Researcher: What is the target?

Modeller: A tetratricopeptide repeat-containing protein from Selenomonas ruminantium, possibly just one domain of it. Nothing here is measured in a lab: every structure and outcome is a computed prediction.

Researcher: Here is the target's sequence: MNDSKEVAAYFNRGVCYMQMKSYTNALNDFNVAITINPKFANGYLYYMRGNTYGILGDFDKAIVDHKKALEINPNFEEARRSLQADYENMKMRG

The starting binder is this nanobody, numbered sequentially along its chain: QVQLVESGGGLVQAGDSLRVSCAGSGFSFSLSTMGWFRQAPGKEREFVASIIFEDLTDYADSVRGRFTISRDNAESMMYLQMNSLKPEDTAVYYCAASKIPLFGLRRRSDYDYWGQGTQVTVSS

The predicted pose of the binder on its target:
């Protein structure tokens, strides 16, 4: 499918940008991928964007995204742990 | 030390089913691209299937509809269910892994880690 191939390309480039610590570019690519197919990769798309927001210190947006990852995939243990960390980091921010 | 260990190969008749397995250790299994390749005598190692996450799969055209890749991330296991086997499916089947969960990795050079292989022989 053209949509499946397109969303995978943005997802893949976003993951590569994360490896390069190019977080703003990763966000841009994950945003496009989510617009095309928000359920792509069984919650991993939101998990990756949430992690990126967390690295950038935007814990409000990290929480939203990690919750969405768990809505798509309730068994996503890495997202569950990340969500807990988001809450702890947000409390420390004051 | 990354280890990938295949098992479940054997001799079967054309039309039979067979499941091969791969046990992974020494890396973040659930965060990796997992794949199956195969190599018949005198031929190059070729892509069979890959999976990222629980269910985002990619198949070579020659096996699509007959083979199913799956994984159990909790047990660090990957499986290949091979149905409607043909003599041309005879090969050593290799488990492979890449450290990054990328969709569409089909080249041997895309994968960082390799198992020793398990022989599947399909007689007519």
């Amino acid at each position: 499918m053209n949509d499946s191939k397109e969303v995978a390309a943005y997802f893949n480039r976003g993951v590569c940008y994360m490896q390069m610590k190019s977080y703003t570019n990763a966000l841009n690519d994950f945003n496009v991928a989510i617009t095309i197919n928000p359920k792509f990769a069984n919650g991993y798309l939101y998990y990756m964007r949430g992690n990126t927001y967390g690295i950038l210190g935007d814990f409000d947006k990290a929480i939203v995204d990690h919750k969405k990852a768990l809505e798509i995939n309730p068994n996503f243990e890495e997202a569950r742990r990340s969500l807990q960390a988001d809450y702890e980091n947000m409390k420390m921010r004051g | 030390q990354v280890q990938l260990v295949e098992s479940g190969g054997g001799l079967v008749q054309a039309g039979d089913s067979l499941r091969v397995s791969c046990a992974g250790s020494g890396f973040s299994f659930s965060l990796s691209t997992m794949g199956w390749f195969r190599q018949a005598p005198g031929k190059e190692r070729e892509f069979v299937a890959s999976i990222i996450f629980e269910d985002l799969t990619d198949y070579a055209d020659s096996v699509r509809g007959r083979f199913t890749i799956s994984r159990d991330n909790a047990e660090s296991m990957m499986y290949l269910q091979m149905n409607s086997l043909k003599p041309e499916d005879t090969a050593v089947y290799y488990c492979a892994a890449s450290k990054i969960p990328l969709f569409g990795l089909r080249r041997r050079s895309d994968y960082d880690y390799w198992g020793q292989g398990t022989q599947v022989t399909v007689s007519s």

What is the site like?

Modeller: The target's helices supply Ala8, Phe11, Asn12, Val15, Gln19 and Tyr44, and a loop adds Phe40 and Ala41, so much of the surface is nonpolar. The nanobody starts with CDR3 against the stretch from Ala8 to Gln19, CDR2 against Phe11, Phe40, Ala41 and Tyr44, and CDR1 beside Tyr44 and Glu78.

Researcher: What do the swaps F103M and G104F do in the binder's CDR3?

Modeller: They bring a large predicted gain, making this design the incumbent, the best so far. Phe103 lay against the target's Ala8. Met103 also reaches Phe11 and Phe40, and keeps the backbone hydrogen bond to Asn12. Gly104 had no stable contact, whereas Phe104 covers Ala8. Both plausibly bury more nonpolar surface, though their shares can't be separated.

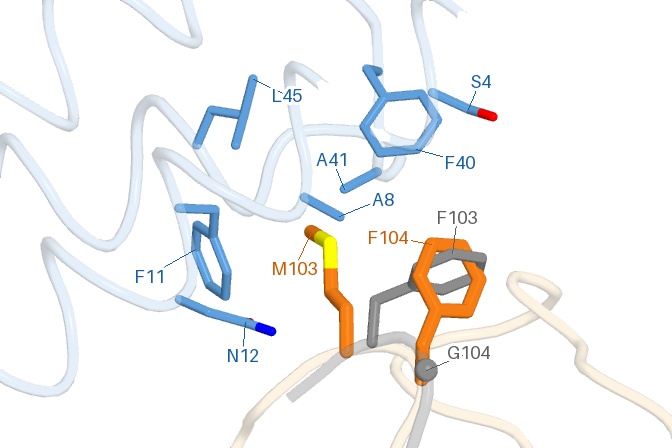
F103M and G104F near the target's Ala8, Phe11, Asn12 and Phe40, with old side chains gray, new ones orange and target residues blue. Only one of the repeated predictions is pictured each time, with dashes for its possible hydrogen bonds; the discussion ignores those that don't recur across predictions.

Researcher: How about L56Y in CDR2 with P101I in CDR3?

Modeller: That is a large predicted loss. Tyr56 keeps leucine's contact with the target's Phe40 and adds Ala41, hydrogen bonding to its backbone. But Ile101 moves to Phe11 and Tyr44 from Val15, where proline sat, and the binder's Met103 loses Phe11. Removing the rigid proline may rearrange CDR3.

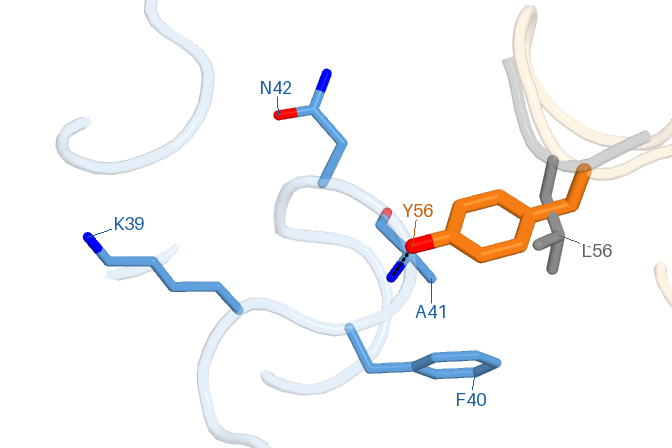
L56Y beside the target's Phe40, Ala41 and Asn42.

Researcher: And F29W in CDR1?

Modeller: A clear predicted gain, so Trp29 joins the incumbent. Neither ring touches the target consistently, yet the binder's Asp55 and the backbone of its Phe53 gain hydrogen bonds to the target's Asn42. The effect seems indirect, perhaps through a larger ring settling the neighbouring loops.

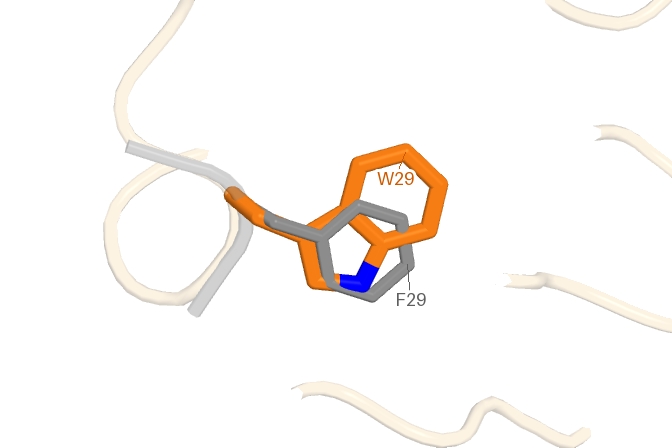
F29W, with no target residue close enough to be drawn.

Researcher: What happens with L31G in CDR1 and F53K in CDR2?

Modeller: The predicted loss is large. Gly31 gives up leucine's contacts with the target's Tyr44 and Glu78. Lys53 retains Tyr44 but loses Phe11, Ala41 and the backbone bond to Asn42, while the binder's Leu56 slides off Phe40 toward Ala41 and Tyr44. A charged chain is probably a poor substitute for a ring on this greasy patch.

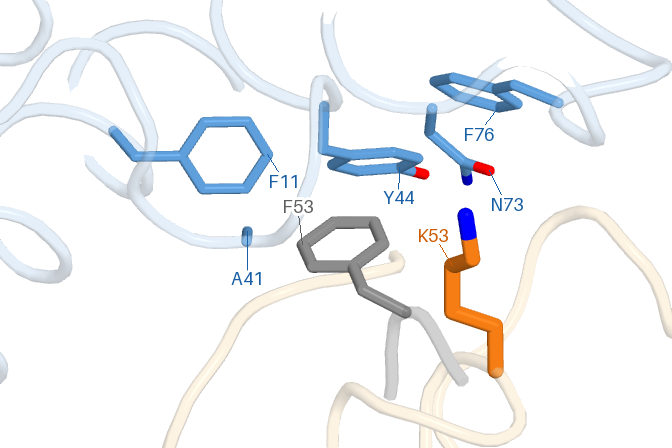
F53K among the target's Phe11, Ala41, Tyr44 and Phe76.

Researcher: What about P101Y alone?

Modeller: It gives a large predicted loss. Pro101 rested on the target's Val15, and with tyrosine the complex can't be placed reliably, leaving no new contacts to read. As with isoleucine, the loop may miss proline's backbone constraint or lack room for more bulk.

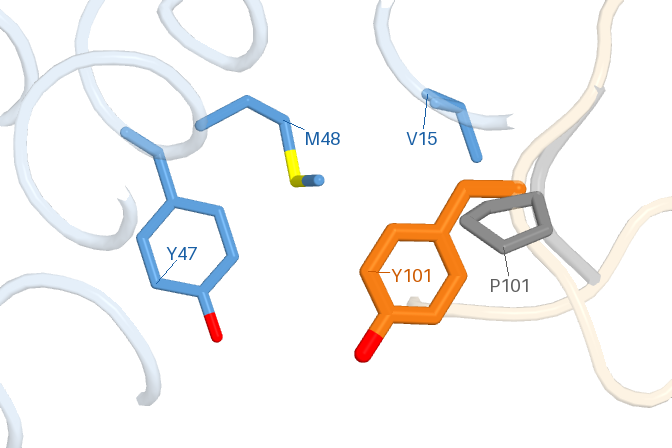
P101Y near the target's Val15, Tyr47 and Met48.

Researcher: Suppose the swaps are L31Y and L56W.

Modeller: Then the design takes a heavy predicted loss. Tyr31 keeps the target's Tyr44 and trades Glu78 for Tyr47, while Trp56 adds Ser4 to Phe40. However, the binder's Phe53 and Asp55 lose their bonds to Asn42, and Pro101 leaves Val15. The larger rings may push the loops out of position.

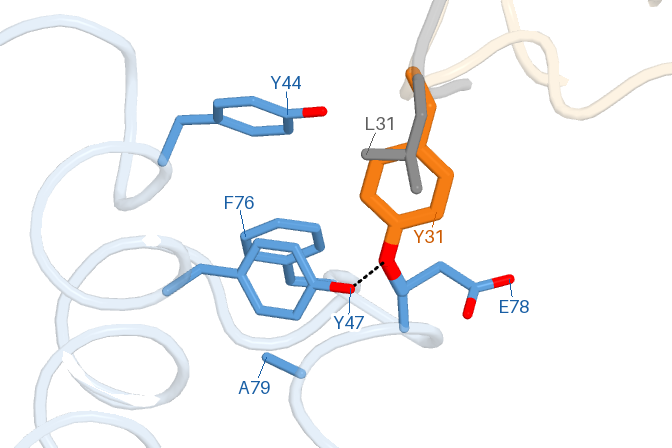
L31Y near the target's Tyr44, Tyr47 and Glu78.

Researcher: How does I52F in CDR2 fare with L102M in CDR3?

Modeller: The pair earns a clear predicted gain and is carried forward. Ile52 had no lasting contact, but Phe52 meets the target's Phe11 and Tyr44. The binder's Phe53 gives up Phe11 and its backbone bond to Asn42, and now rests against Asn42 and Phe76. Pro101 loses Val15. Met102 touches Asn12, Val15 and Cys16, as leucine did. The new aromatic packing is a likely cause, though neither swap appears alone.

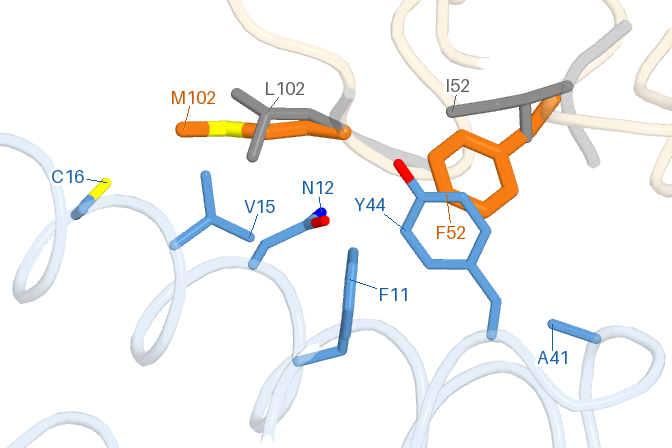
I52F and L102M with the target's Phe11, Asn12, Val15, Cys16 and Tyr44.

Researcher: What comes of L31F with F52W?

Modeller: A large predicted loss. Phe31 exchanges the target's Tyr47 for Phe76, and Trp52 exchanges Phe11 for Ala41. The binder's Phe53 also comes away from Tyr44 and Phe76, and its Glu54 loses a hydrogen bond to Asn42. The two bulkier residues may crowd Phe53 out.

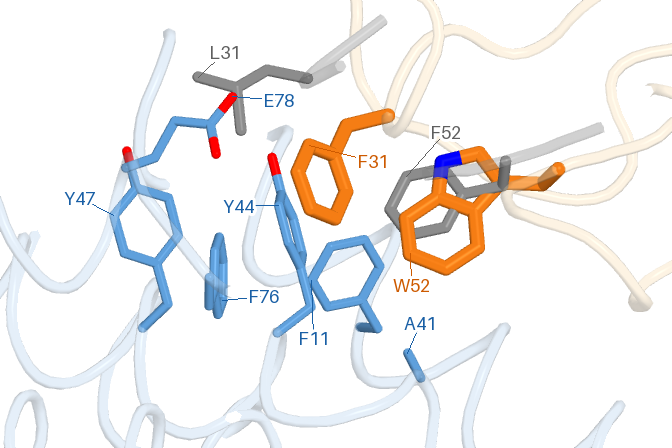
L31F and F52W around the target's Phe11, Ala41, Tyr44 and Phe76.

Researcher: And S30D in CDR1 with D55Y in CDR2?

Modeller: Together they cause a large predicted loss. Ser30 hydrogen bonded to the target's Glu78, whereas Asp30 puts a negative charge beside that acid, which should repel it. Tyr55 still bonds to Asn42, but the binder's Phe53 loses contact there, and Glu54 loses its bonds to Asn42 and Asn73. Either swap could be responsible.

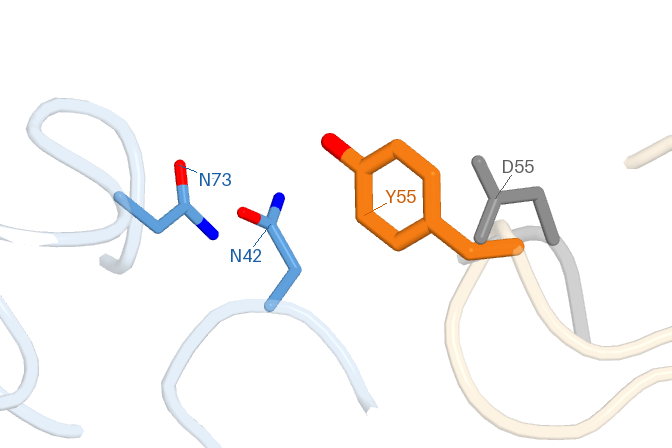
D55Y beside the target's Asn42 and Asn73.

Researcher: What does M103F, restoring the starting residue, do?

Modeller: It produces a large predicted loss. The ring keeps methionine's contacts and extends to the target's Ala41, Tyr44 and Leu45, but the binder's Phe52 loses Phe11. I infer that the two rings compete for space, while flexible methionine fits alongside Phe52. Touching more residues need not mean fitting better.

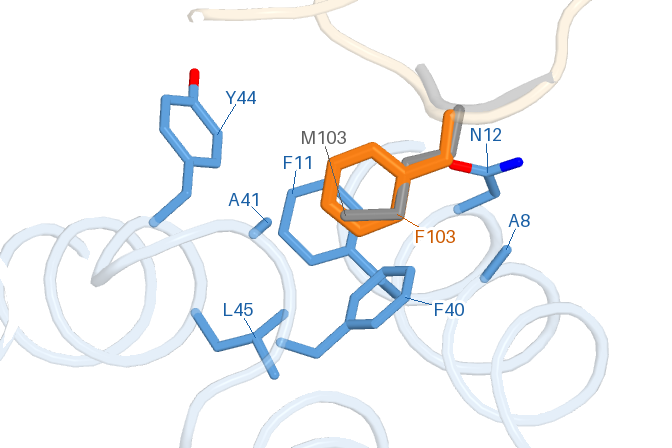
M103F among the target's Ala8, Phe11, Phe40, Tyr44 and Leu45.

Researcher: What about L56V by itself?

Modeller: The prediction is essentially unchanged, and the incumbent stays. Val56 keeps the target's Phe40 and adds Ala41, while the binder's Ile100 loses Gln19. Either aliphatic side chain seems adequate here.

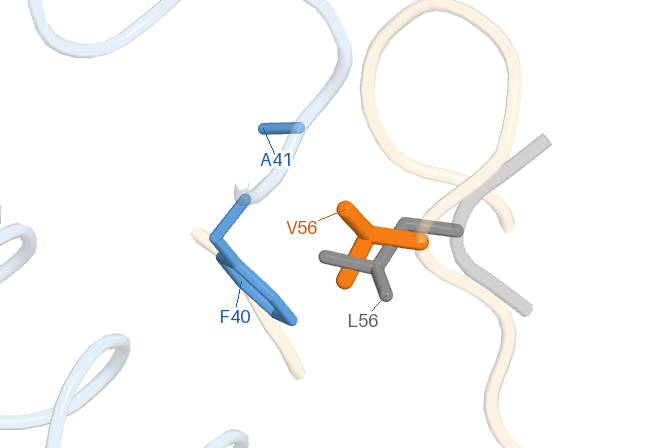
L56V beside the target's Phe40 and Ala41.

Researcher: And L56V together with S32V in CDR1?

Modeller: That yields a clear predicted gain, and both enter the incumbent. Ser32 made no regular contact, whereas Val32 sits against the target's Tyr44, and Val56 again spans Phe40 and Ala41. The binder's Pro101 regains Val15, though Ser30 and Leu31 let go of Glu78, and Leu31 of Tyr44. Since L56V alone is neutral, the gain probably comes from Val32's nonpolar contact, or from the pairing.

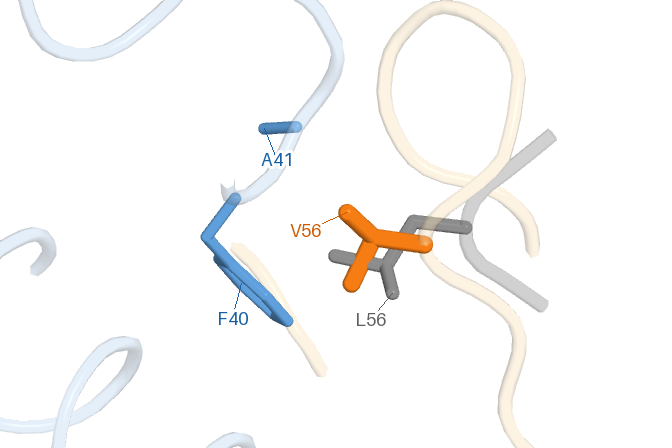
L56V with the target's Phe40 and Ala41.

Researcher: How do V56P and F104Y turn out?

Modeller: As a clear predicted loss. Pro56 keeps the target's Phe40 but drops Ala41, and Tyr104 keeps Lys5 and Ala8 but drops Ser4. The binder's Val32 leaves Tyr44 and Pro101 leaves Val15. Its Ser28 and Ser30 gain hydrogen bonds to Glu78, and Leu31 reaches Tyr47, but these apparently don't repay the lost packing.

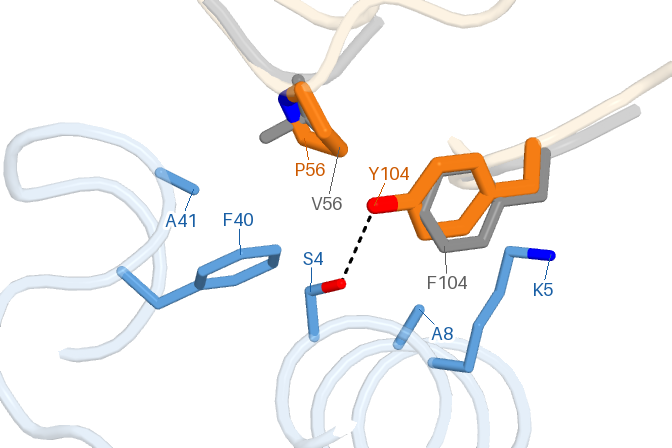
V56P and F104Y near the target's Ser4, Lys5, Ala8, Phe40 and Ala41.

Researcher: What of F53G and D55R, both in CDR2?

Modeller: They lead to a large predicted loss. Phe53 lay against the target's Asn42, Tyr44 and Phe76, but glycine only grazes Tyr44. Arg55 leans on Asn42, which aspartate merely brushed, and the binder's Glu54 loses its bond to Asn73. The gap left by the ring is a plausible cause, though arginine may contribute.

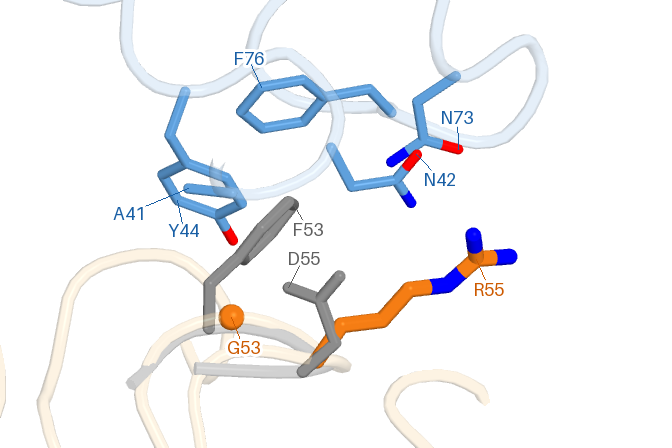
F53G and D55R near the target's Asn42, Tyr44, Asn73 and Phe76.

Researcher: What does M103F do now that Val32 and Val56 are present?

Modeller: Again the predicted loss is large. Phe103 adds the target's Ala41 and Tyr44 to methionine's contacts, while the binder's Phe52 loses Phe11, Val32 loses Tyr44 and Phe53 loses Asn42. Smaller adjustments, including Ser30 bonding to Glu78 again, don't compensate. The repeated displacement of Phe52 supports the crowding explanation.

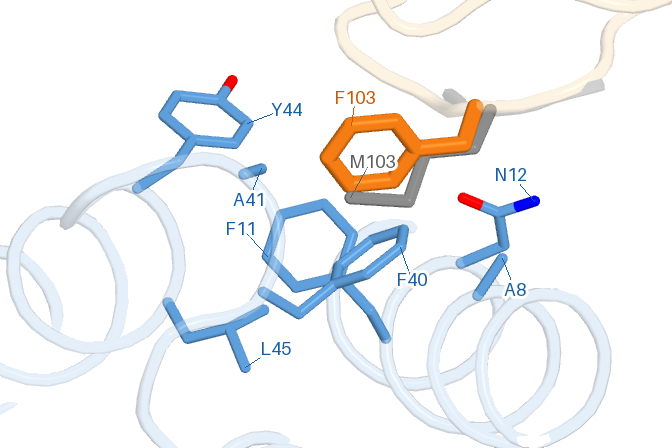
M103F near the target's Phe11, Phe40, Ala41 and Tyr44.

Researcher: And F53I with M102G?

Modeller: A large predicted loss, with no trustworthy arrangement of the complex. The design removes both the ring against the target's Tyr44 and Phe76 and the side chain along Asn12, Val15 and Cys16. Weakening two separate patches may be too much.

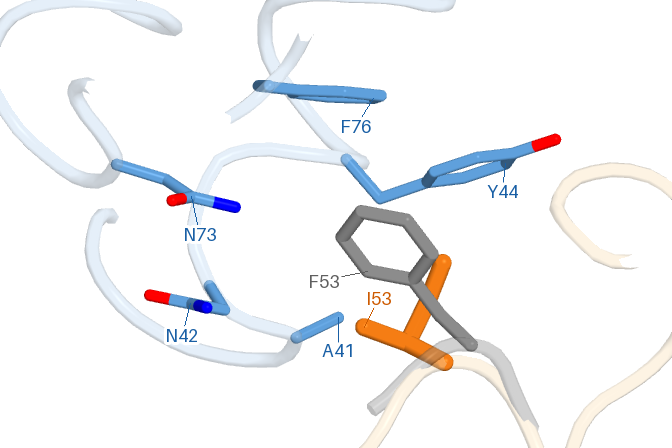
F53I near the target's Asn42, Tyr44 and Phe76.

Researcher: What if those positions take F53M and M102H?

Modeller: The result is another large predicted loss, and the binder's placement is again uncertain. Methionine lacks phenylalanine's flat face, and histidine is more polar and rigid than the methionine beside the target's Val15. Without reliable contacts, those explanations are tentative.

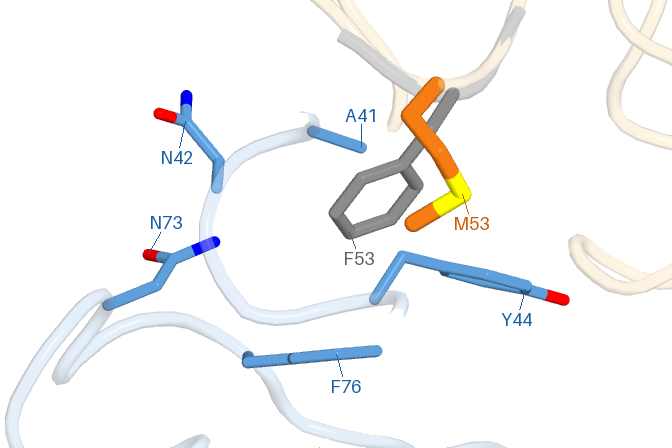
F53M, laid onto the earlier design's pose, near the target's Asn42, Tyr44 and Phe76.

Researcher: How about M102Q and F104Q?

Modeller: This design suffers a large predicted loss and has no dependable binding position. Met102 covered the target's Asn12, Val15 and Cys16, and Phe104 covered Ser4, Lys5 and Ala8. Glutamine resembles methionine in length, but its amide is costly to bury without partners, so lost hydrophobicity is a reasonable guess.

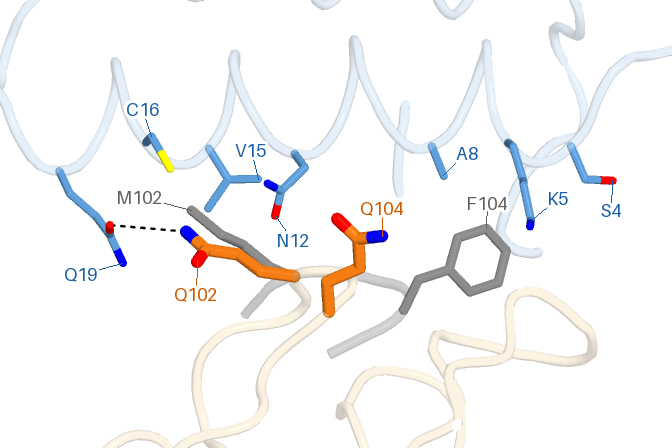
M102Q and F104Q along the target's Ser4, Lys5, Ala8, Asn12, Val15 and Cys16.

Researcher: And D55H with V56L?

Modeller: They come out as a large predicted loss. His55 settles on the target's Ala41, where aspartate only skimmed Ala41 and Asn42, and Leu56 matches valine's contacts. The contacts don't explain the drop. Leucine and valine were interchangeable earlier, which points tentatively to histidine.

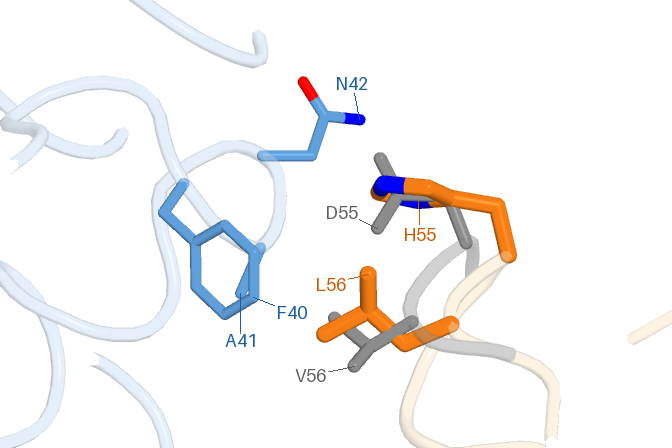
D55H and V56L beside the target's Phe40, Ala41 and Asn42.

Researcher: Which design is best overall?

Modeller: The one carrying F29W, S32V, I52F, L56V, L102M, F103M and G104F. It shows a large predicted gain over the start, with a confidently modelled interface.

Its sequence is: QVQLVESGGGLVQAGDSLRVSCAGSGFSWSLVTMGWFRQAPGKEREFVASIFFEDVTDYADSVRGRFTISRDNAESMMYLQMNSLKPEDTAVYYCAASKIPMMFLRRRSDYDYWGQGTQVTVSS

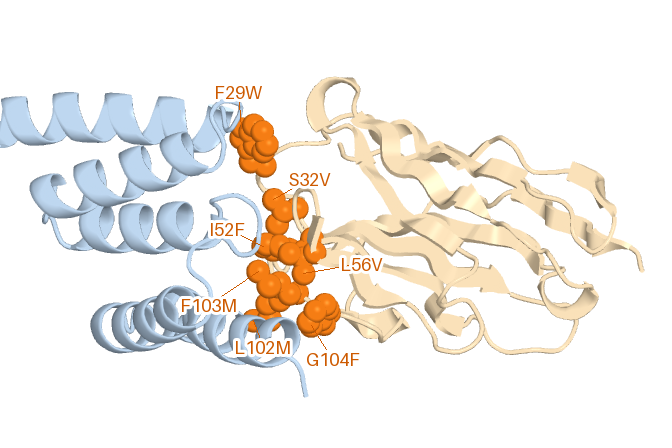
The whole final complex, with the target pale blue, the binder pale orange and side chains that differ from the start as orange spheres.

Researcher: So what does this target want from a binder?

Modeller: The predictions favor closely fitted nonpolar side chains. In CDR3, that means Pro101 on the target's Val15, Met102 along Asn12, Val15 and Cys16, and Phe104 over Ser4, Lys5 and Ala8. Flexible Met103 meets Ala8, Phe11 and Phe40 while its backbone bonds to Asn12.

In CDR2, they favor Phe52 and Phe53 around the target's Tyr44, reaching Phe11 and Phe76 respectively, with a modest aliphatic residue at 56 against Phe40 and Ala41. The binder's Glu54 supplies hydrogen bonds to Asn42 and Asn73. In CDR1, Val32 adds to the cover on Tyr44, and Trp29 seems to help indirectly.

The firmest things to avoid are phenylalanine at binder position 103 alongside Phe52, and tyrosine at 101. Evidence from paired swaps also argues against larger rings at 31, 52 and 56, replacing Phe53 or Asp55, glycine or polar residues at 102, added polarity at 104, and an acid beside the target's Glu78.